# A nanobody on the helical face of ZapA

The surface this nanobody covered was a stretch of helix where leucines and tyrosines lay among charged side chains, most of them acidic. It belonged to the cell division protein ZapA from Selenomonadaceae. All structures here were predicted, and all outcomes came from scoring those modelled interfaces, not from measurement.

Target sequence: MEKKKVVVEIFGEVYPLKSDEPADYVRQLAKLVDDNMRDVAKKTRSFSGTKIGVLAALQLADEYYKLKKDYDELLALLEEPKG

Starting nanobody: QLQLVESGGGLVQPGGSLRLSCAASGFTFSSYDMAWVRQPHGKGLEYIATISIGGYFKYYSDSVKGRFTISRDNAKNTLYLQMNSLKPEDTAMYYCARLRYSENVRSGYKGQGTQVTVSS

The predicted pose of the binder on its target:
């Protein structure tokens, strides 16, 4: 038994995915992508599903890297010794 | 003028739950990553959780992972912290903090705080 099949729906399309992660985790990933694609669709006048998908991926990547930077800087500030 | 106002703290028994809120004003809330930090009495600030501008990414300290949930409502300019399975060691002043947006700009990053006391 290598991977489980999890069926998800993203932006109106059905995807049978194979993963060795728990099914709930895979569904959370699908919801994340679906929400982000719907956000992009609201902000743009693009009707291409492929273009919305690429823009959603860019938006997620941007948000991830910015949070990583802010998180690292916060931890550094909190761990500075007094005096 | 930037303002962060925490609320929802109080006295609760071990195992109990509280939901903290942080009302933000004076800046574009949806453009900033946000965090919760806490300060136990007589100790330094401790990291609790961070959340990205869209709410899609979240980090938690090991001490609260699985028990606390950070969330935000950008339409209401409000940050939340749902705290479940509270322990006496969670007793602290809790602050919400605005994190720097990709630029190195130094401004006030936390509010006045709300006290959480977990005791029998």
């Amino acid at each position: 038994m290598e991977k489980k099949k999890v069926v998800v729906e993203i932006f109106g399309e059905v995807y049978p995915l194979k993963s060795d992660e728990p099914a709930d985790y895979v569904r959370q990933l699908a919801k994340l992508v679906d929400d982000n694609m719907r956000d992009v669709a609201k902000k743009t006048r693009s009707f291409s599903g492929t273009k919305i998908g690429v823009l959603a991926a860019l938006q997620l990547a941007d948000e991830y890297y910015k949070l990583k930077k802010d998180y690292d800087e916060l931890l550094a500030l909190l761990e500075e010794p007094k005096g | 003028q930037l303002q962060l106002v925490e609320s929802g703290g109080g006295l609760v028994q071990p195992g109990g739950s509280l939901r903290l809120s942080c009302a933000a004003s004076g800046f574009t809330f949806s453009s900033y990553d946000m965090a919760w930090v806490r300060q136990p009495h007589g100790k330094g600030l401790e990291y609790i959780a961070t959340i990205s501008i869209g709410g899609y990414f979240k980090y938690y300290s090991d001490s609260v992972k699985g028990r606390f949930t950070i969330s935000r409502d950008n339409a209401k300019n409000t940050l939340y912290l749902q705290m479940n399975s509270l322990k006496p060691e969670d007793t602290a002043m809790y602050y919400c903090a605005r994190l720097r947006y990709s630029e190195n700009v130094r401004s006030g990053y936390k509010g006045q705080g709300t006290q959480v006391t977990v005791s029998s």

Numbering is sequential along each chain, with no antibody scheme. At the start, the binder's CDR2 loop gathered around target E63, its CDR3 loop lay by target K66, D70, E73 and L74, and its framework covered target Y71, L74, L75 and L78. Each mutant was made from, and compared with, the best design so far, called the incumbent.

## The loops and framework along the helix

The first mutant combined G55->F, L99->I and R106->P, and scored far below the incumbent. The backbone of binder G55 had hydrogen-bonded to target E63, while L99 had rested against target D70 and L74, and R106 had grazed target L77. The mutant could not be placed reliably on ZapA, so its contacts were unknown.

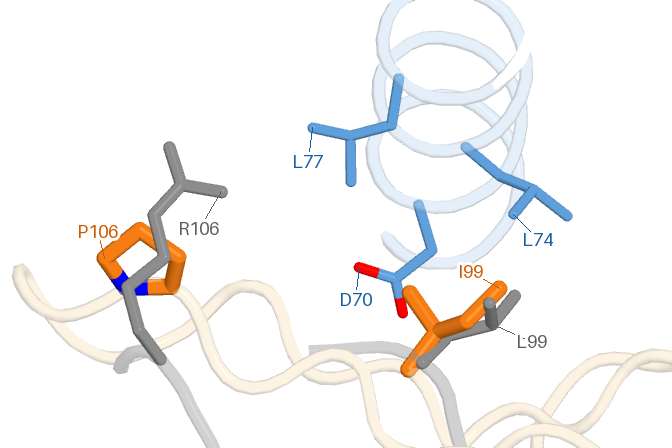
L99->I and R106->P are laid onto the earlier pose, with old side chains gray, new ones orange, and target D70, L74 and L77 blue. Dashes in these pictures mark polar contacts in a single prediction; the discussion ignores those that don't recur across predictions.

A35->N, T50->I and Y101->D together scored about level with the incumbent. Binder position 35 still only brushed target L74, but I50 settled against target L67, D70 and Y71. D101 lost the tyrosine's hydrogen bond and packing with target K66. Elsewhere, binder Y47 replaced L45 against target L78, and binder V37 and L99 lost their packing with target L74. Gains and losses may have cancelled, and the incumbent stayed.

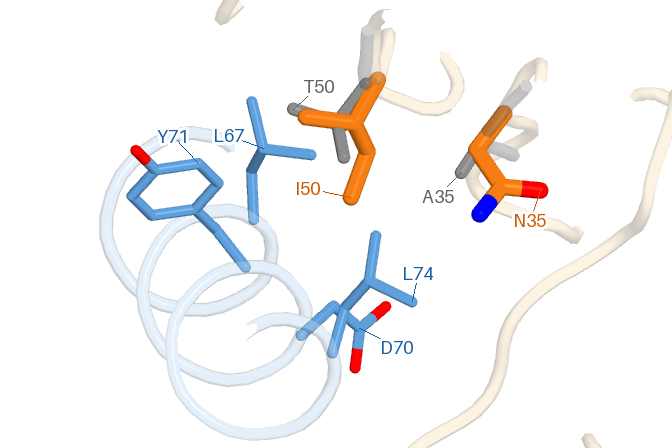
T50->I and A35->N are shown with target L67, D70, Y71 and L74.

With D33->E and I51->F, the design scored far below the incumbent. Binder D33 had lain against target L67 and D70, despite sharing the latter's negative charge, and I51 had skimmed target L67. No dependable pose emerged. A longer acid may have worsened the repulsion, or the phenylalanine may have crowded the base of CDR2.

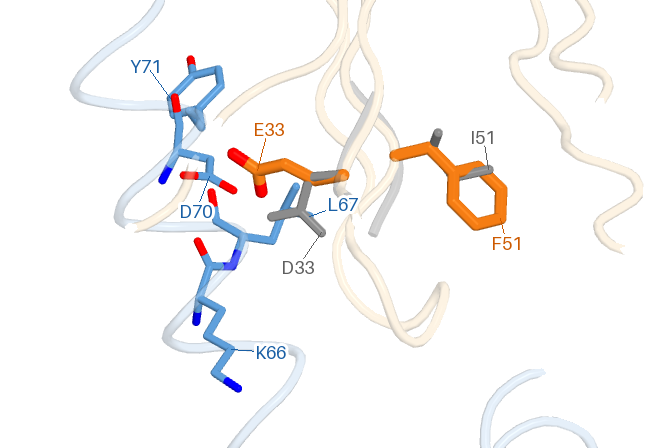
D33->E and I51->F are laid onto the earlier pose beside target K66, L67, D70 and Y71.

The mutant carrying G55->E, F57->V and S102->W also scored far below the incumbent, and its placement was uncertain. Binder F57 had covered target L60, E63 and Y64, whereas S102 had no consistent partner. Valine would cover less of that patch, and glutamate at 55 would bring a negative charge toward target E63, so either could have contributed.

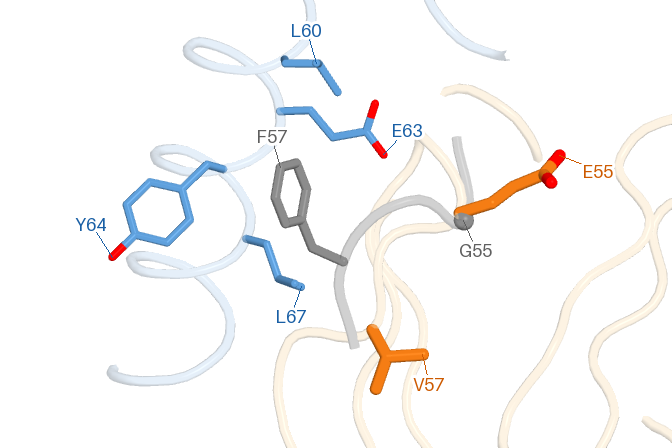
F57->V and G55->E appear on the earlier pose with target L60, E63, Y64 and L67.

In CDR3, R100->D with Y101->L scored far below the incumbent. Binder R100 had formed a salt bridge with target E73, and Y101 had hydrogen-bonded to target K66. The new contacts could not be established, though aspartate plausibly suited this acidic stretch of helix poorly.

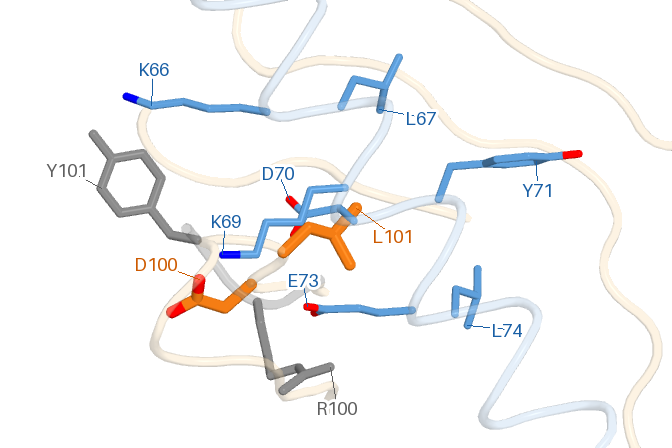
Y101->L and R100->D are overlaid on the earlier pose near target K66, K69, D70 and E73.

Pairing Y56->F with L99->N gave a mutant that scored far below the incumbent and had no trustworthy pose. Binder Y56 had touched target L32, D35, N36, L60 and E63, and hydrogen-bonded to target D39. Phenylalanine lacked the hydroxyl for that bond, while asparagine put a polar amide where leucine had met target L74. The two effects could not be separated.

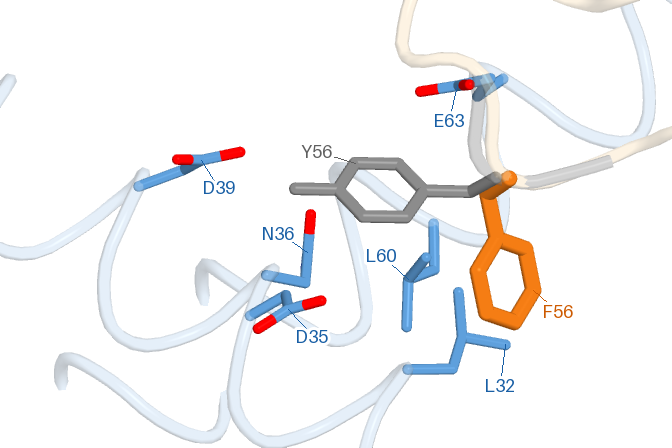
Y56->F is laid onto the earlier pose among target L32, D35, N36, D39, L60 and E63.

D33->S plus Y101->H scored below the incumbent. Serine removed a like charge beside target D70, and histidine replaced the tyrosine that had engaged target K66. Any relief from repulsion was apparently outweighed, but without a reliable pose the contacts could not show how.

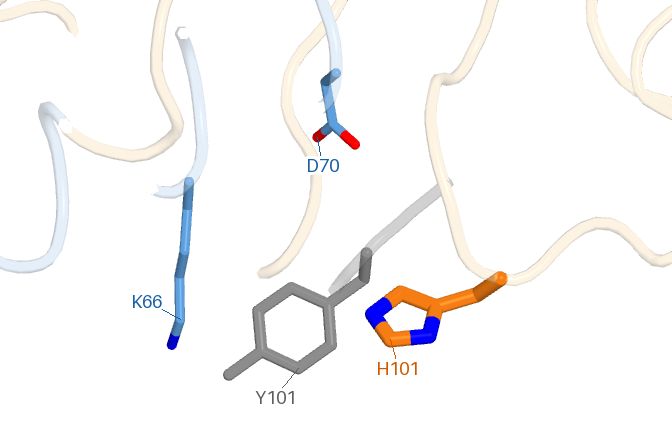
Y101->H appears on the earlier pose with target K66 and D70.

## CDR2 and the surface around target E63

The combination of I51->V, Y56->A and Y59->M scored above the incumbent and replaced it. Binder V51 still grazed target L67, and M59 kept the tyrosine's packing against target L67 and Y71. A56 gave up the ring's broad contacts and the bond to target D39, retaining only its backbone hydrogen bond to target E63. The contacts did not explain the gain, but they suggested that the large side chain at 56 was dispensable.

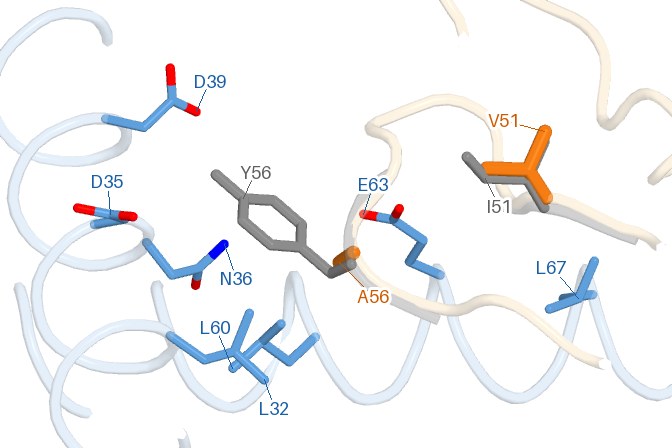
Y56->A and I51->V are shown with target L32, D35, N36, D39, L60, E63 and L67.

Next came V51->I and I53->S, which scored above the new incumbent and were carried forward. The restored binder I51 touched target L67 as lightly as valine had. At 53, an isoleucine pressed against target E63 gave way to a serine that hardly reached it. A small polar group may have been a better neighbour for that carboxylate, although neither mutation was tested alone.

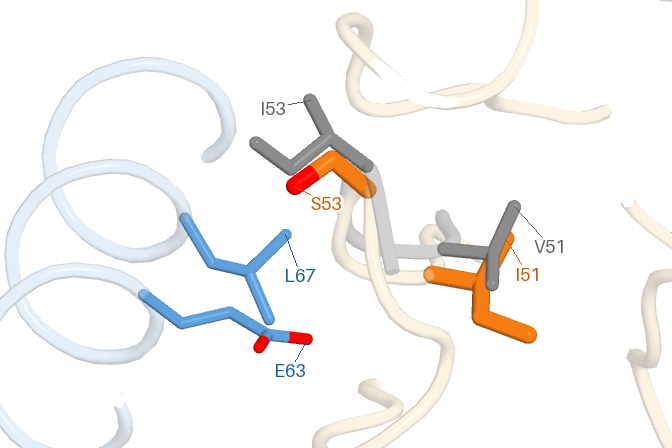
I53->S and V51->I are shown beside target E63 and L67.

G55->I together with F57->D scored far below the incumbent, leaving no credible pose. Aspartate put a charge where binder F57 had covered target L60, E63 and Y64. Isoleucine restricted the backbone at 55, which had hydrogen-bonded to target E63. Glycine can adopt turn geometries that other residues resist, and this loop may have needed one.

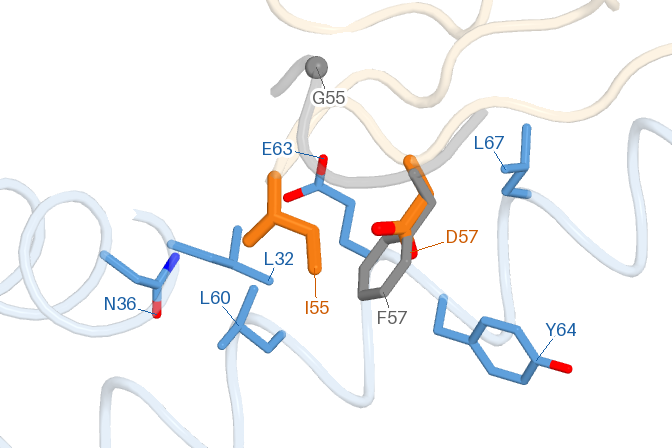
F57->D and G55->I are laid onto the earlier pose near target L60, E63, Y64 and L67.

A mutant with G54->N, G55->A and L99->F likewise scored far below the incumbent. Both binder glycines had made backbone hydrogen bonds to target E63, and L99 had fitted against target D70 and L74. The mutant's position was unresolved, so a strained turn and an oversized ring both remained possible causes.

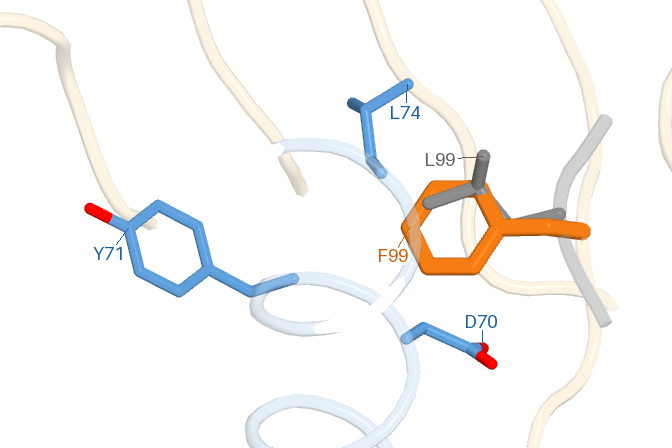
L99->F is overlaid on the earlier pose with target D70, Y71 and L74.

## CDR3 against target L74 and L77

When L99->R was combined with V105->E, the result scored far below the incumbent. Binder L99 and V105 had both leaned on target L74, with L99 also meeting target D70. Arginine might in principle have paired with that aspartate, but no reliable pose supported this. Placing charges around a target leucine probably cost hydrophobic packing.

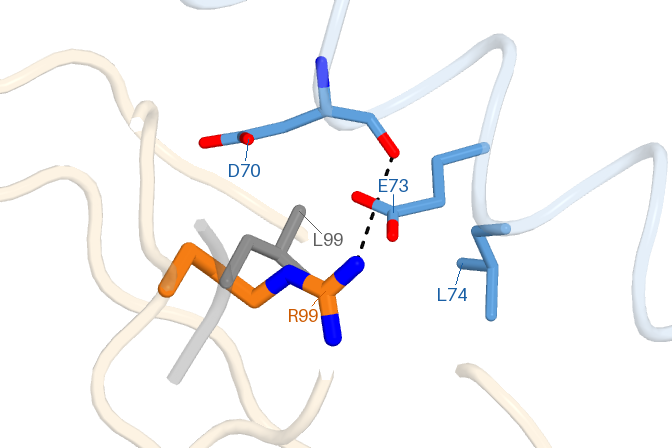
L99->R is shown with target D70, E73 and L74.

L99->D, N104->G and R106->K scored far below the incumbent as a group, with no settled placement. Binder N104 had only brushed target L77, and R106 had brushed target L77 and L78. The aspartate at 99 replaced a closer contact and would have faced both acidic D70 and nonpolar L74 on the target, a plausible but unisolated cause.

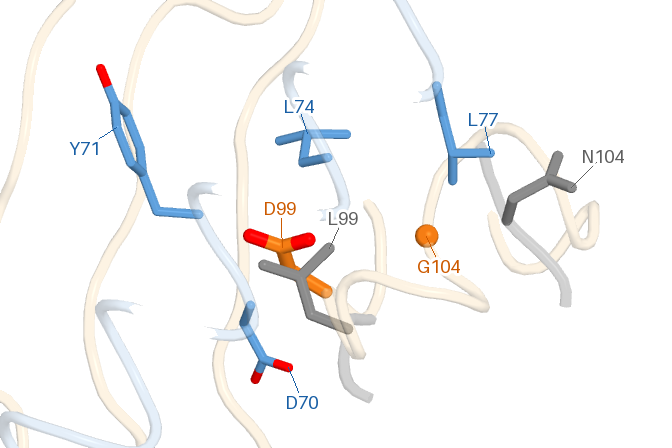
L99->D and N104->G appear on the earlier pose with target D70, Y71, L74 and L77.

## Binder position 59 and CDR3, either side of target Y71

The mutant bearing M59->I and R100->P scored above the incumbent and took its place. Binder I59 kept methionine's contacts with target L67 and Y71. In the outgoing incumbent, R100 had sat near the like charge of target K66 instead of making its original salt bridge. P100 only grazed target D70 and E73, while binder Y101 gained packing against target L74 and L77. Proline may have relieved repulsion and reshaped the loop, though isoleucine could also have helped.

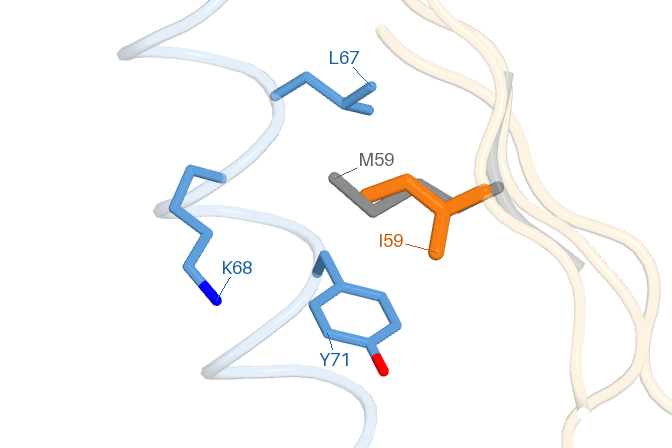
M59->I is shown with target L67, K68 and Y71.

I51->W with I59->L scored below this incumbent. Binder W51 lost the light touch on target L67, L59 still lay against target L67 and Y71, and F57 gained contact with target L67. These small shifts did not account for the decline.

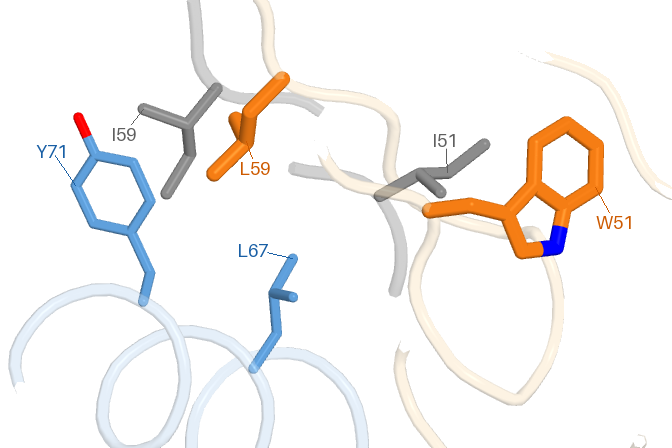
I59->L and I51->W are shown beside target L67 and Y71.

Introducing L99->W and P100->N produced a mutant that scored far below the incumbent. Binder W99 spread across target D70, E73, L74 and L77 and hydrogen-bonded to the D70 backbone, while N100 scarcely reached that aspartate. Binder Y101 left target L74 and L77 for target K69 and D70, gaining a backbone hydrogen bond to the latter. The tryptophan seemingly won its contacts by displacing the tyrosine from a more favourable site.

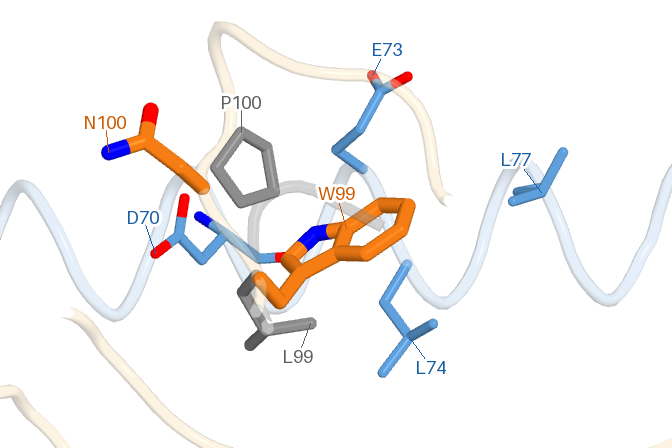
L99->W and P100->N are shown with target D70, E73, L74 and L77.

I59->F and S102->I scored roughly even with the incumbent and were not kept. Binder F59 added target Y64 and K68 to the existing contacts with L67 and Y71, and binder A56 reached target L32. I102, however, lost the serine's side-chain and backbone hydrogen bonds to target E73. Extra packing may have offset the lost polar contacts.

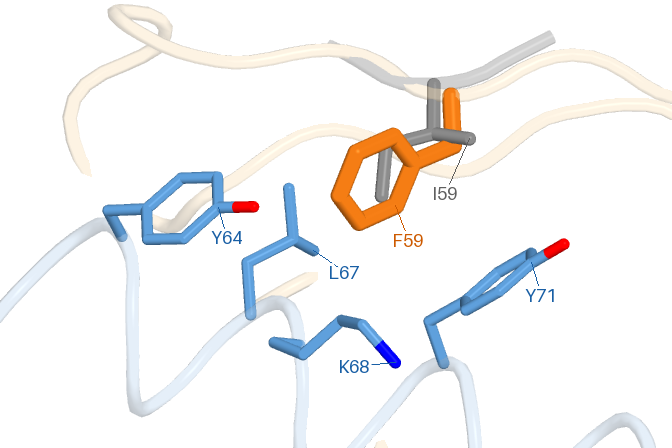
I59->F is shown with target Y64, L67, K68 and Y71.

## The whole interface

The best design was the mutant that introduced M59->I and R100->P. It differed from the start by I53->S, Y56->A, Y59->I and R100->P, and scored far above it, with a moderately confident predicted interface.

Final nanobody: QLQLVESGGGLVQPGGSLRLSCAASGFTFSSYDMAWVRQPHGKGLEYIATISSGGAFKIYSDSVKGRFTISRDNAKNTLYLQMNSLKPEDTAMYYCARLPYSENVRSGYKGQGTQVTVSS

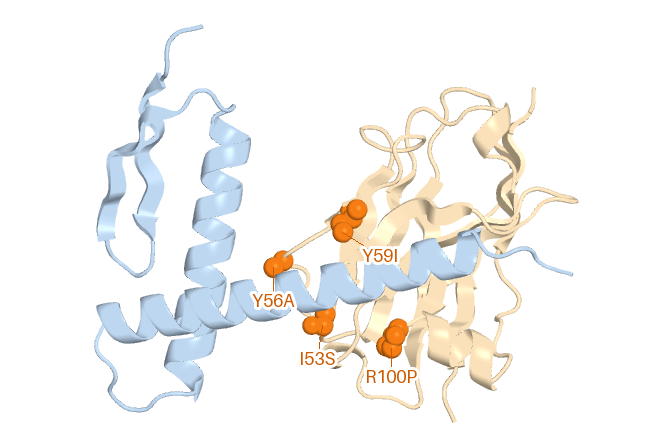
The final complex shows ZapA in pale blue and the nanobody in pale orange, with side chains that differ from the start as orange spheres.

The predictions favoured a compact CDR2 that held target E63 through binder S52 and the backbones of G54, G55 and A56, with small side chains at 53 and 56. Hydrophobic binder residues then followed the helix: F57 on target L60 and Y64, I59 on target L67 and Y71, and Y47 and L45 over the target's Y71 to L78 stretch. Position 59 kept its contacts with several large, mostly nonpolar side chains. In CDR3, the favoured arrangement had leucine at 99 against target D70 and L74, proline at 100, Y101 on target L74 and L77, and S102 bonded to target E73.

The predictions disfavoured every mutant that replaced binder G55, F57 or L99, although those mutations always came with others. They also argued for caution with new acids facing target E63, D70 or E73, charges against target L74, and bulk that added contacts at a neighbour's expense.